Designing a minibinder for a Bacillota aspartyl protease

The target is an aspartyl protease from Bacillota.

Target sequence: MKLELVNRLLEVEMTISYKGKTKIIDKLVIDTGAAHTLISSDIVEEIGIYFENGDPLVSAYGIGGEEYSFRKPVDFIKLGTHEIPEMKLDFGNLDDWGINGLIGLDILMNGKFIIDLEKLELVQNH

Starting binder sequence: VSYELRPIDPDADDAERRAYVERARHADPSPRALRSRGAREVLKSVQEDGSVLLVAITEDDDGRRWASVYDQDADESVTVPVEVVEL

Folding the sequences together gives this model.
């Protein structure tokens, strides 16, 4: 699948399904330095993803200081042709960054993706 | 502004659940709190060992408030009804 180079970041789109509602999330940055995928909580409220009692709250130090997210399983994600059912994603505040999320090693390694910086492509290794 | 979280009655059988909330009895707002319509506020309670315990405050349709505490080491969430008292 094609990567877009935007403001020196590699961006992709990914589909998320939650309780039968789907959304294509754009402006997702490939981040091999992130262990867990993080999605902006604001943009998923329209498909019913909110903090609910019982959801894990996690913290991490970000560039602007301490950041908090909640963790929730979704029905599936789809990145290119790769689909992961019952995927646990982190949802948090990304207001300061102008992006909608970070695609981390949890998805990238699961799909055995190769980042081709010459062709600007995200390719699955079979 | 600081808050005190006072568990509201719960069943005596929930003593372990109340113990999780007692660890966060005194909690402070977080300036970078999670923004979700499912939580009115996320607070932090700094423990004696310097670790941080996160508490989500939710409100149900009847206006009752709940404290949801996640213990990352145990991978457990505990949710109990509370009175939120401003100090």
């Amino acid at each position: 699948m094609k990567l877009e180079l935007v403001n020196r970041l590699l961006e992709v789109e990914m589909t998320i399904s939650y309780k039968g509602k789907t959304k294509i999330i754009d402006k997702l940055v490939i981040d091999t330095g992130a262990a867990h995928t993080l999605i902006s909580s604001d943009i998923v409220e329209e498909i019913g993803i909110y903090f609910e009692n019982g959801d894990p709250l996690v913290s991490a130090y970000g560039i602007g200081g301490e950041e908090y997210s909640f963790r929730k399983p979704v029905d599936f994600i789809k990145l290119g042709t790769h689909e992961i059912p019952e995927m646990k994603l982190d949802f948090g505040n990304l207001d300061d960054w102008g992006i909608n999320g970070l695609i981390g090693l949890d998805i990238l390694m699961n799909g055995k993706f190769i980042i081709d910086l010459e062709k600007l492509e995200l390719v699955q290794n079979h | 502004v600081s808050y005190e979280l006072r568990p509201i009655d719960p069943d005596a059988d929930d003593a372990e659940r109340r113990a999780y909330v007692e660890r966060a009895r005194h909690a402070d707002p977080s300036p970078r709190a999670l923004r979700s319509r499912g939580a009115r506020e996320v607070l932090k309670s700094v423990q004696e060992d310097g670790s941080v315990l996160l508490v989500a405050i939710t409100e149900d349709d009847d206006g009752r408030r709940w404290a949801s505490v996640y213990d990352q080491d145990a991978d457990e969430s505990v949710t109990v009804p509370v009175e939120v008292v401003e100090l």

All structures and binding effects here are computed rather than measured, and may be mistaken.

1. The first trial combines R37L, in a binder loop, with Y70L, on the fifth strand, and is expected to reduce affinity. In the starting design, R37 lies against the target's E45 and Y50 and makes a backbone hydrogen bond with E45, while Y70 rests on the target's P56 and L57. With both leucines in place, the binder cannot be placed reliably on the target. The loss cannot be assigned to either edit alone.

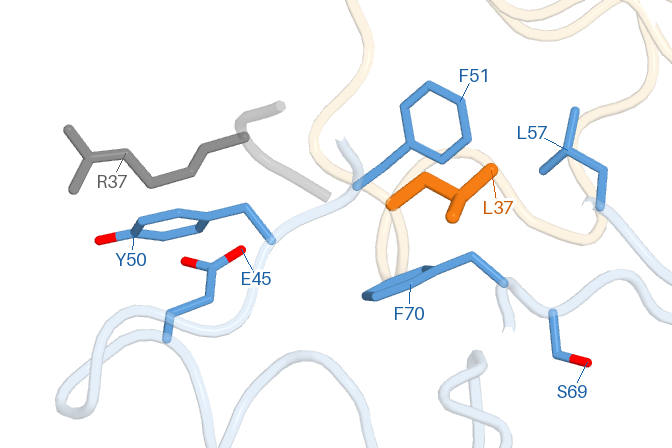
R37L is overlaid on the earlier pose near target residues E45, Y50 and F51, with the old side chain gray, the new one orange and the target's residues blue. Here and below, any dashes link polar atoms that lie close in one sampled model; the text counts only contacts that most of the models share.

2. Y70V, made alone, is predicted to diminish binding. Valine is hydrophobic and suits a strand, but it is probably too short to replace the aromatic ring against the target's P56 and L57. The modelled complex is too uncertain to confirm this.

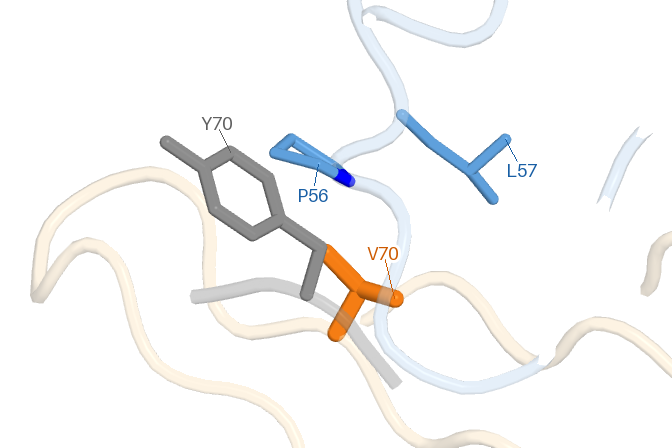
Y70V is shown with target residues P56 and L57.

3. On the fourth strand, T58L is expected to reduce affinity. The threonine touches the target's F51 and N53 and hydrogen-bonds to N53. Leucine is larger and lacks a hydroxyl, so crowding or loss of that bond could explain why the variant has no dependable binding geometry.

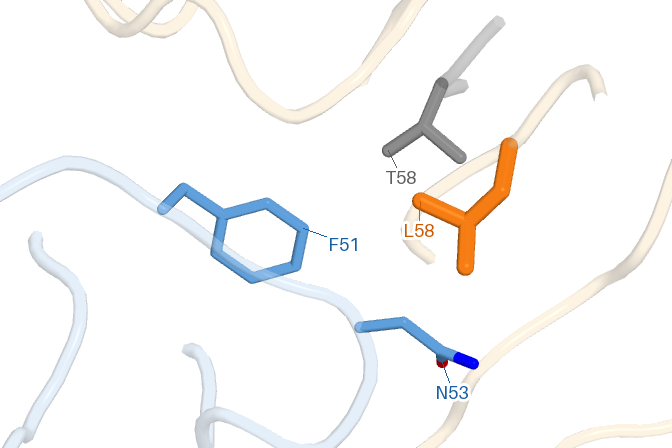
T58L appears beside target residues F51 and N53.

4. Together, L34N in the loop and S77T on the sixth strand are predicted to diminish binding. L34 originally leans on the target's F70, and S77 sits against the target's G54, hydrogen-bonding to its backbone. One edit makes a hydrophobic side chain polar and the other adds a methyl group at a close contact. The new contacts are uncertain, and either edit could be responsible.

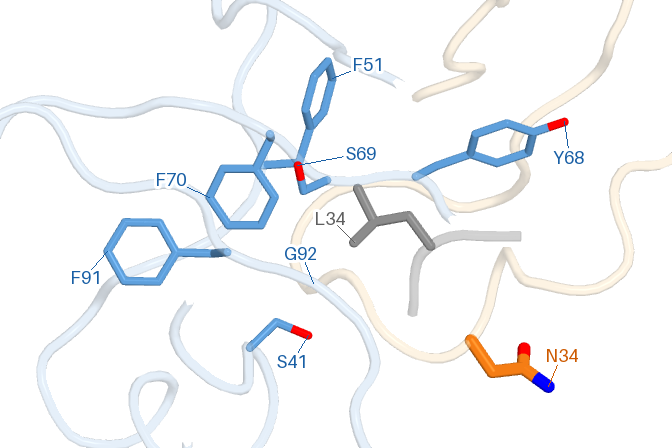
L34N is overlaid on the earlier pose among target residues including F51, Y68 and F70.

5. L34S leaves predicted binding about the same, and the starting design remains the best design so far. Serine gives up the contact with the target's F70 and only grazes its Y68, F91, G92 and N93. The binder's R37 and Y70 also lose their packing against the target's E45 and L57, respectively. That these losses cost so little suggests that leucine gains little from this site.

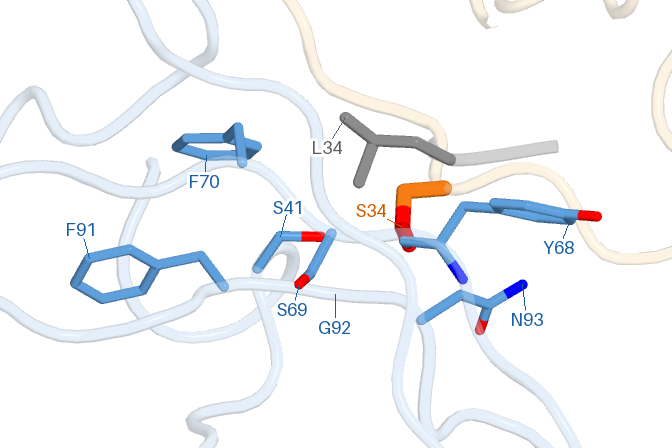
L34S is shown with target residues including Y68, F70, F91, G92 and N93.

6. The loop edit R37D is expected to reduce affinity. It puts a short, negative side chain where arginine lay along the target's E45 and Y50. Repulsion from E45 may add to the loss of reach, though no trustworthy arrangement emerges to show it.

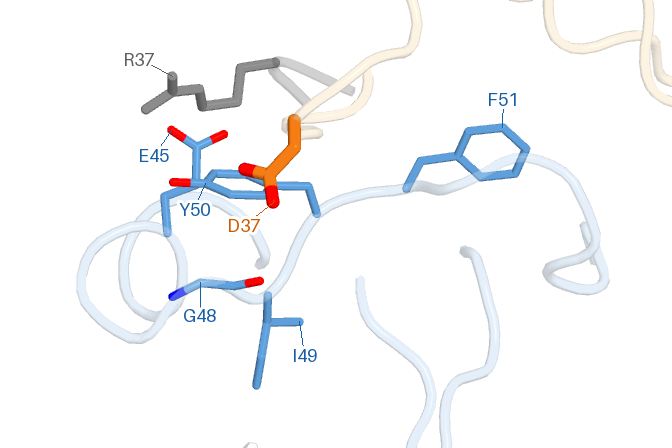
R37D is superimposed on the earlier pose near target residues E45, Y50 and F51.

7. With S77A, binding is predicted to diminish. Alanine removes the hydroxyl available to bond with the backbone of the target's G54, and the binder's placement becomes uncertain. This small polar group appears to matter in the starting design.

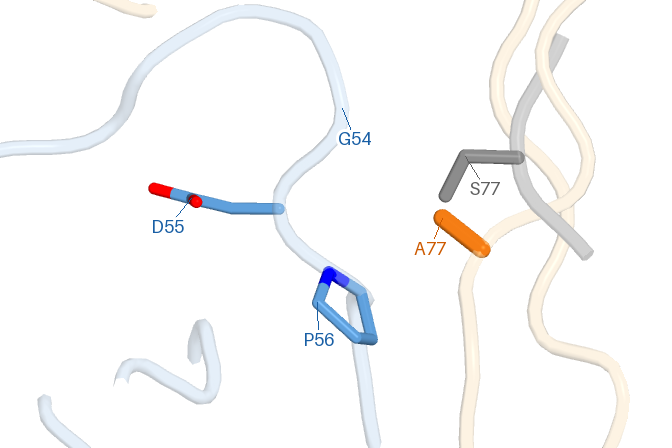
S77A is drawn beside target residues G54, D55 and P56.

8. R37I is expected to reduce affinity, and it yields no convincing complex. Since uncharged isoleucine fares poorly as well as aspartate, repulsion cannot be the whole explanation at this position. Arginine's length and positive charge probably suit the target's E45 and Y50, and none of the replacements offers either.

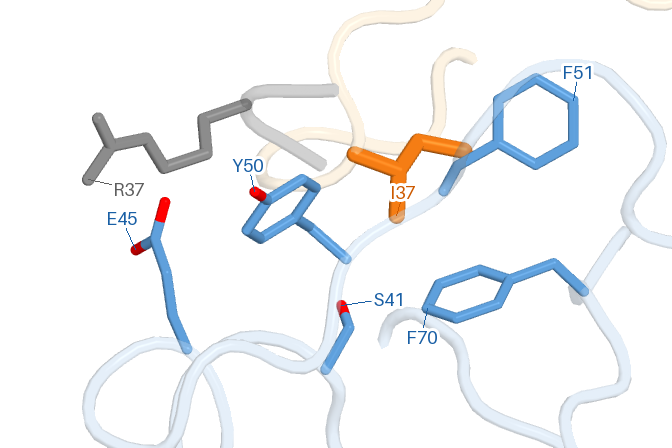
R37I is shown with target residues including E45, Y50 and F51.

9. Pairing R32H in the loop with V55P on the fourth strand is predicted to diminish binding. R32 forms a salt bridge with the target's D96, whereas V55 only brushes the target's L57. Histidine is shorter and mostly neutral, and proline lacks the amide hydrogen used in strand pairing. Either could unsettle the complex, which is no longer modelled with confidence.

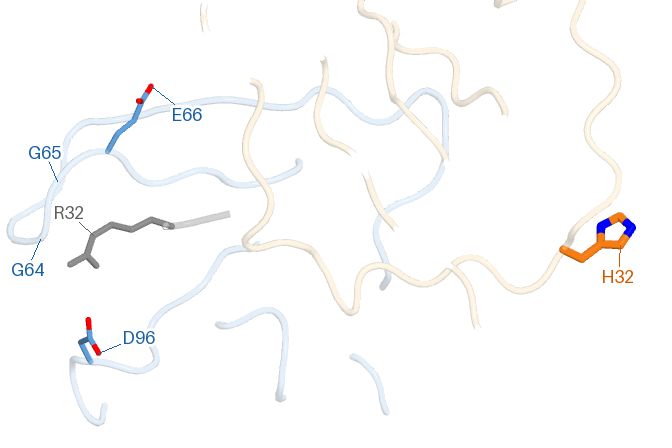
R32H is overlaid on the earlier pose with target residues G64, G65, E66 and D96.

10. R35N, in the loop, is expected to enhance affinity. Arginine's salt bridge with the target's D95 becomes a hydrogen bond, the backbone hydrogen bond with the target's S41 survives, and asparagine adds contact with the target's N93. The binder's L34 also gains a backbone hydrogen bond with S41. The shorter side chain may let the loop settle closer, outweighing the lost charge pair. R35N is carried forward.

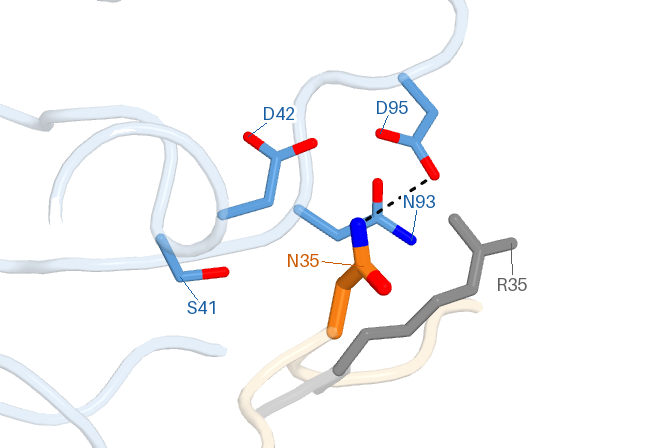
R35N appears with target residues S41, D42, N93 and D95.

11. On the fourth strand, A56W is predicted to diminish binding sharply. Alanine's methyl group already meets the target's F51, so there is probably no room for an indole ring. The variant finds no well-defined position on the target.

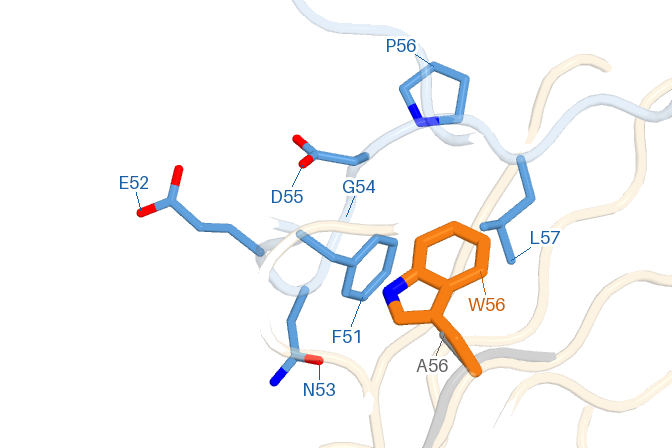
A56W is superimposed on the earlier pose beside target residues F51 through L57.

12. The loop edits S30A and L34F together are predicted to boost binding. A30 rests against the target's Y68, which serine scarcely reached. F34 keeps leucine's contacts with the target's F51, S69 and F70 and extends to its L57 and G92, suggesting that the ring fills this largely hydrophobic site better. Its backbone now bonds to that of the target's Y68 instead of to S41. The binder's R32 also gains a backbone bond with Y68 and touches the target's G64, while N35 loses contact with the target's N93. This trial does not separate the two edits, and both are carried forward.

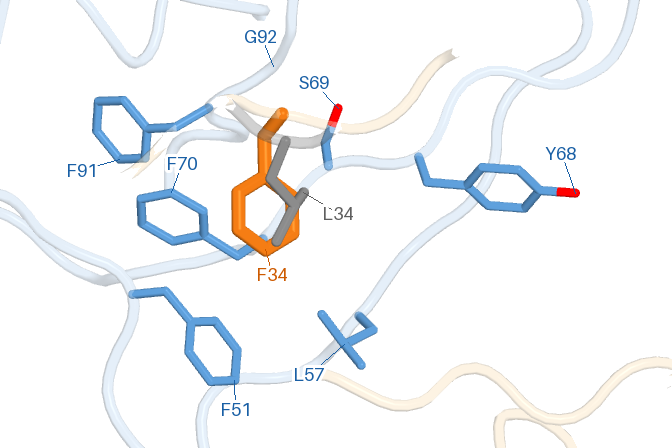
L34F is shown among target residues including F51, L57, Y68, S69, F70 and G92.

13. A large reduction in affinity is expected from F34R. It brings a charged group to the site where the ring met the target's F51, L57 and F70, and no reliable complex results. Serine was tolerated here in the starting design, so the damage plausibly reflects both losing the ring and having to accommodate a bulky charge.

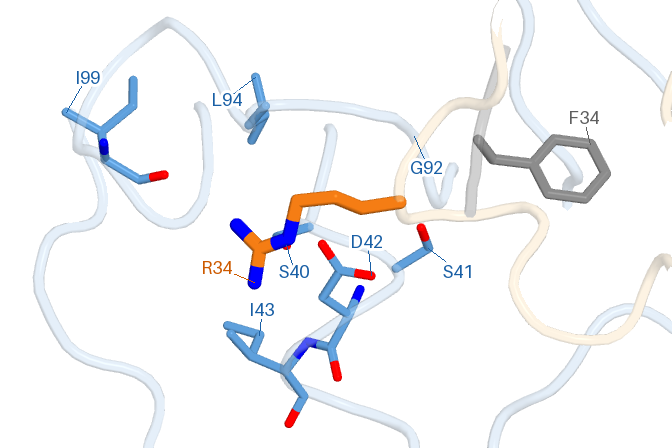
F34R is overlaid on the earlier pose near target residues including S41, D42, G92 and L94.

14. R32I in the loop, combined with K44T on the third strand, is predicted to diminish binding greatly. In the best design so far, R32 forms a salt bridge with the target's E67, touches its G64 and pairs backbone to backbone with its Y68. K44 only skims that tyrosine. The old contacts point toward R32I as the cause, but the new ones are unresolved and the edits are not separated here.

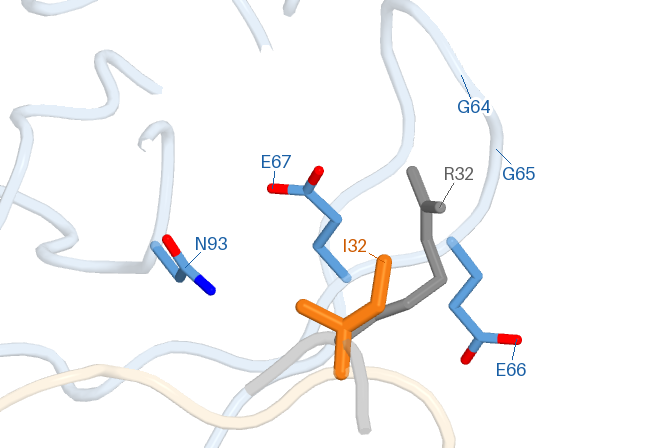
R32I is drawn with target residues G64 through E67 and N93.

15. The reversion F34L is expected to reduce affinity. Leucine still touches the target's F51, L57, S69 and F70, but loses G92, and its backbone bond returns to the target's S41. The binder's R32 loses its contact with the target's G64 and its backbone bond with Y68, and the binder's S68 parts from the target's N53. Contacts gained by N35 and S36, with the target's N93 and F70 respectively, apparently do not compensate. Because A30 is unchanged, this trial isolates a benefit of phenylalanine, which may hold the loop in register with the target's strand.

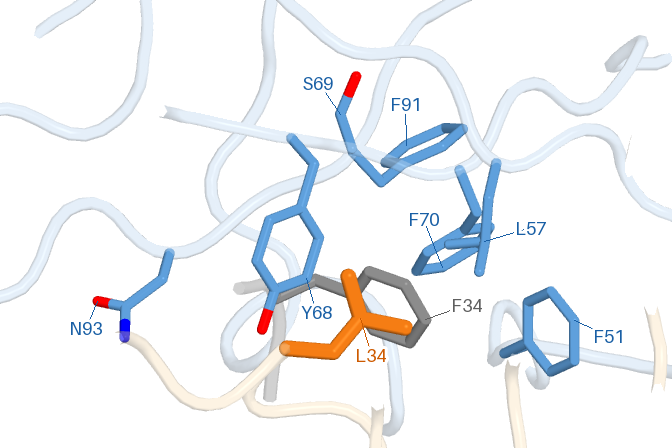
F34L appears among target residues including F51, L57, Y68, S69 and F70.

16. R32I alone is predicted to diminish binding steeply, leaving the binder without a credible placement. This edit is therefore enough for a large loss without K44T. Isoleucine cannot form the salt bridge with the target's E67, and its branching near the main chain may disturb the pairing with the target's Y68.

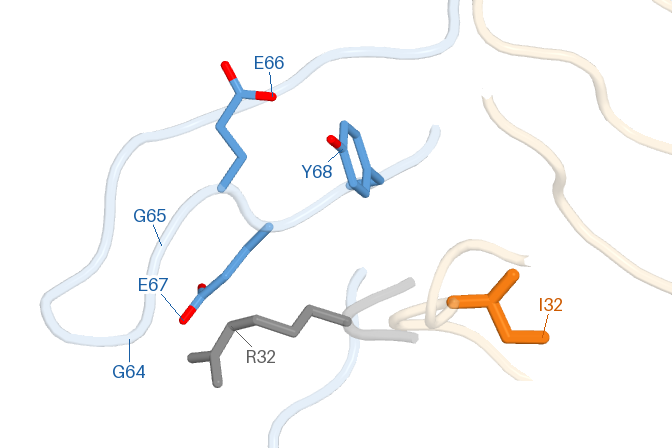
R32I is superimposed on the earlier pose beside target residues G64 through Y68.

17. L54A, on the fourth strand, is expected to enhance affinity. Alanine retains leucine's contacts with the target's L57 and Y68. The binder's K44 now lies against that tyrosine and forms a salt bridge with the target's E66, although R32 no longer touches the target's G64. Trimming the side chain may let the sheet approach more closely and bring K44 within reach. The edit is kept.

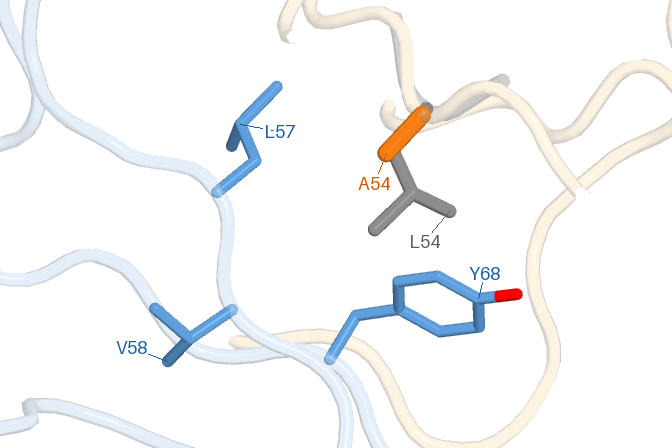
L54A is shown with target residues L57, V58 and Y68.

The best design overall carries S30A, L34F, R35N and L54A. It is predicted to bind far better than the starting design, and its interface is modelled with confidence.

Final binder sequence: VSYELRPIDPDADDAERRAYVERARHADPAPRAFNSRGAREVLKSVQEDGSVLAVAITEDDDGRRWASVYDQDADESVTVPVEVVEL

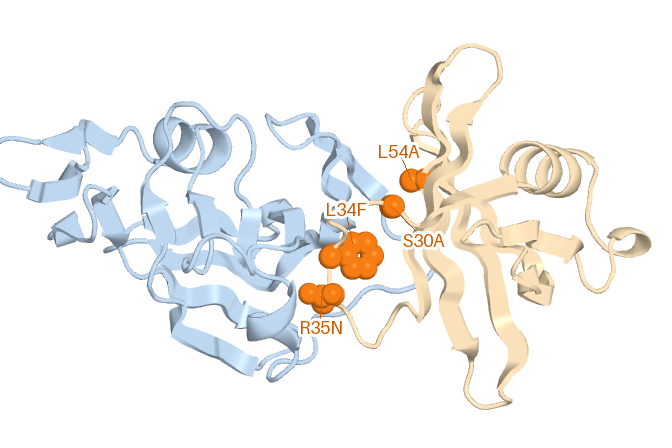
The whole final complex shows the target in pale blue and the binder in pale orange, with side chains that differ from the start as orange spheres.

Against this target, the predictions favor a binder loop that pairs with the backbone of the target's Y68, anchored by phenylalanine at position 34 among the target's F51, L57 and F70. They favor long, positive side chains at binder position 32, facing the target's E67 and D96, and at 37, beside its E45. At position 35, a compact asparagine is preferred to arginine, despite the target's acidic D95. Alanine fits at 30, though its separate contribution is untested.

On the binder's sheet, the predictions favor alanines at 54 and 56 against the target's Y68, L57 and F51, threonine at 58 for a hydrogen bond with its N53, tyrosine at 70 over its P56 and L57, and serine at 77 beside its G54. They weigh most heavily against tryptophan's bulk at 56, arginine in place of the ring at 34, and isoleucine in place of arginine at 32.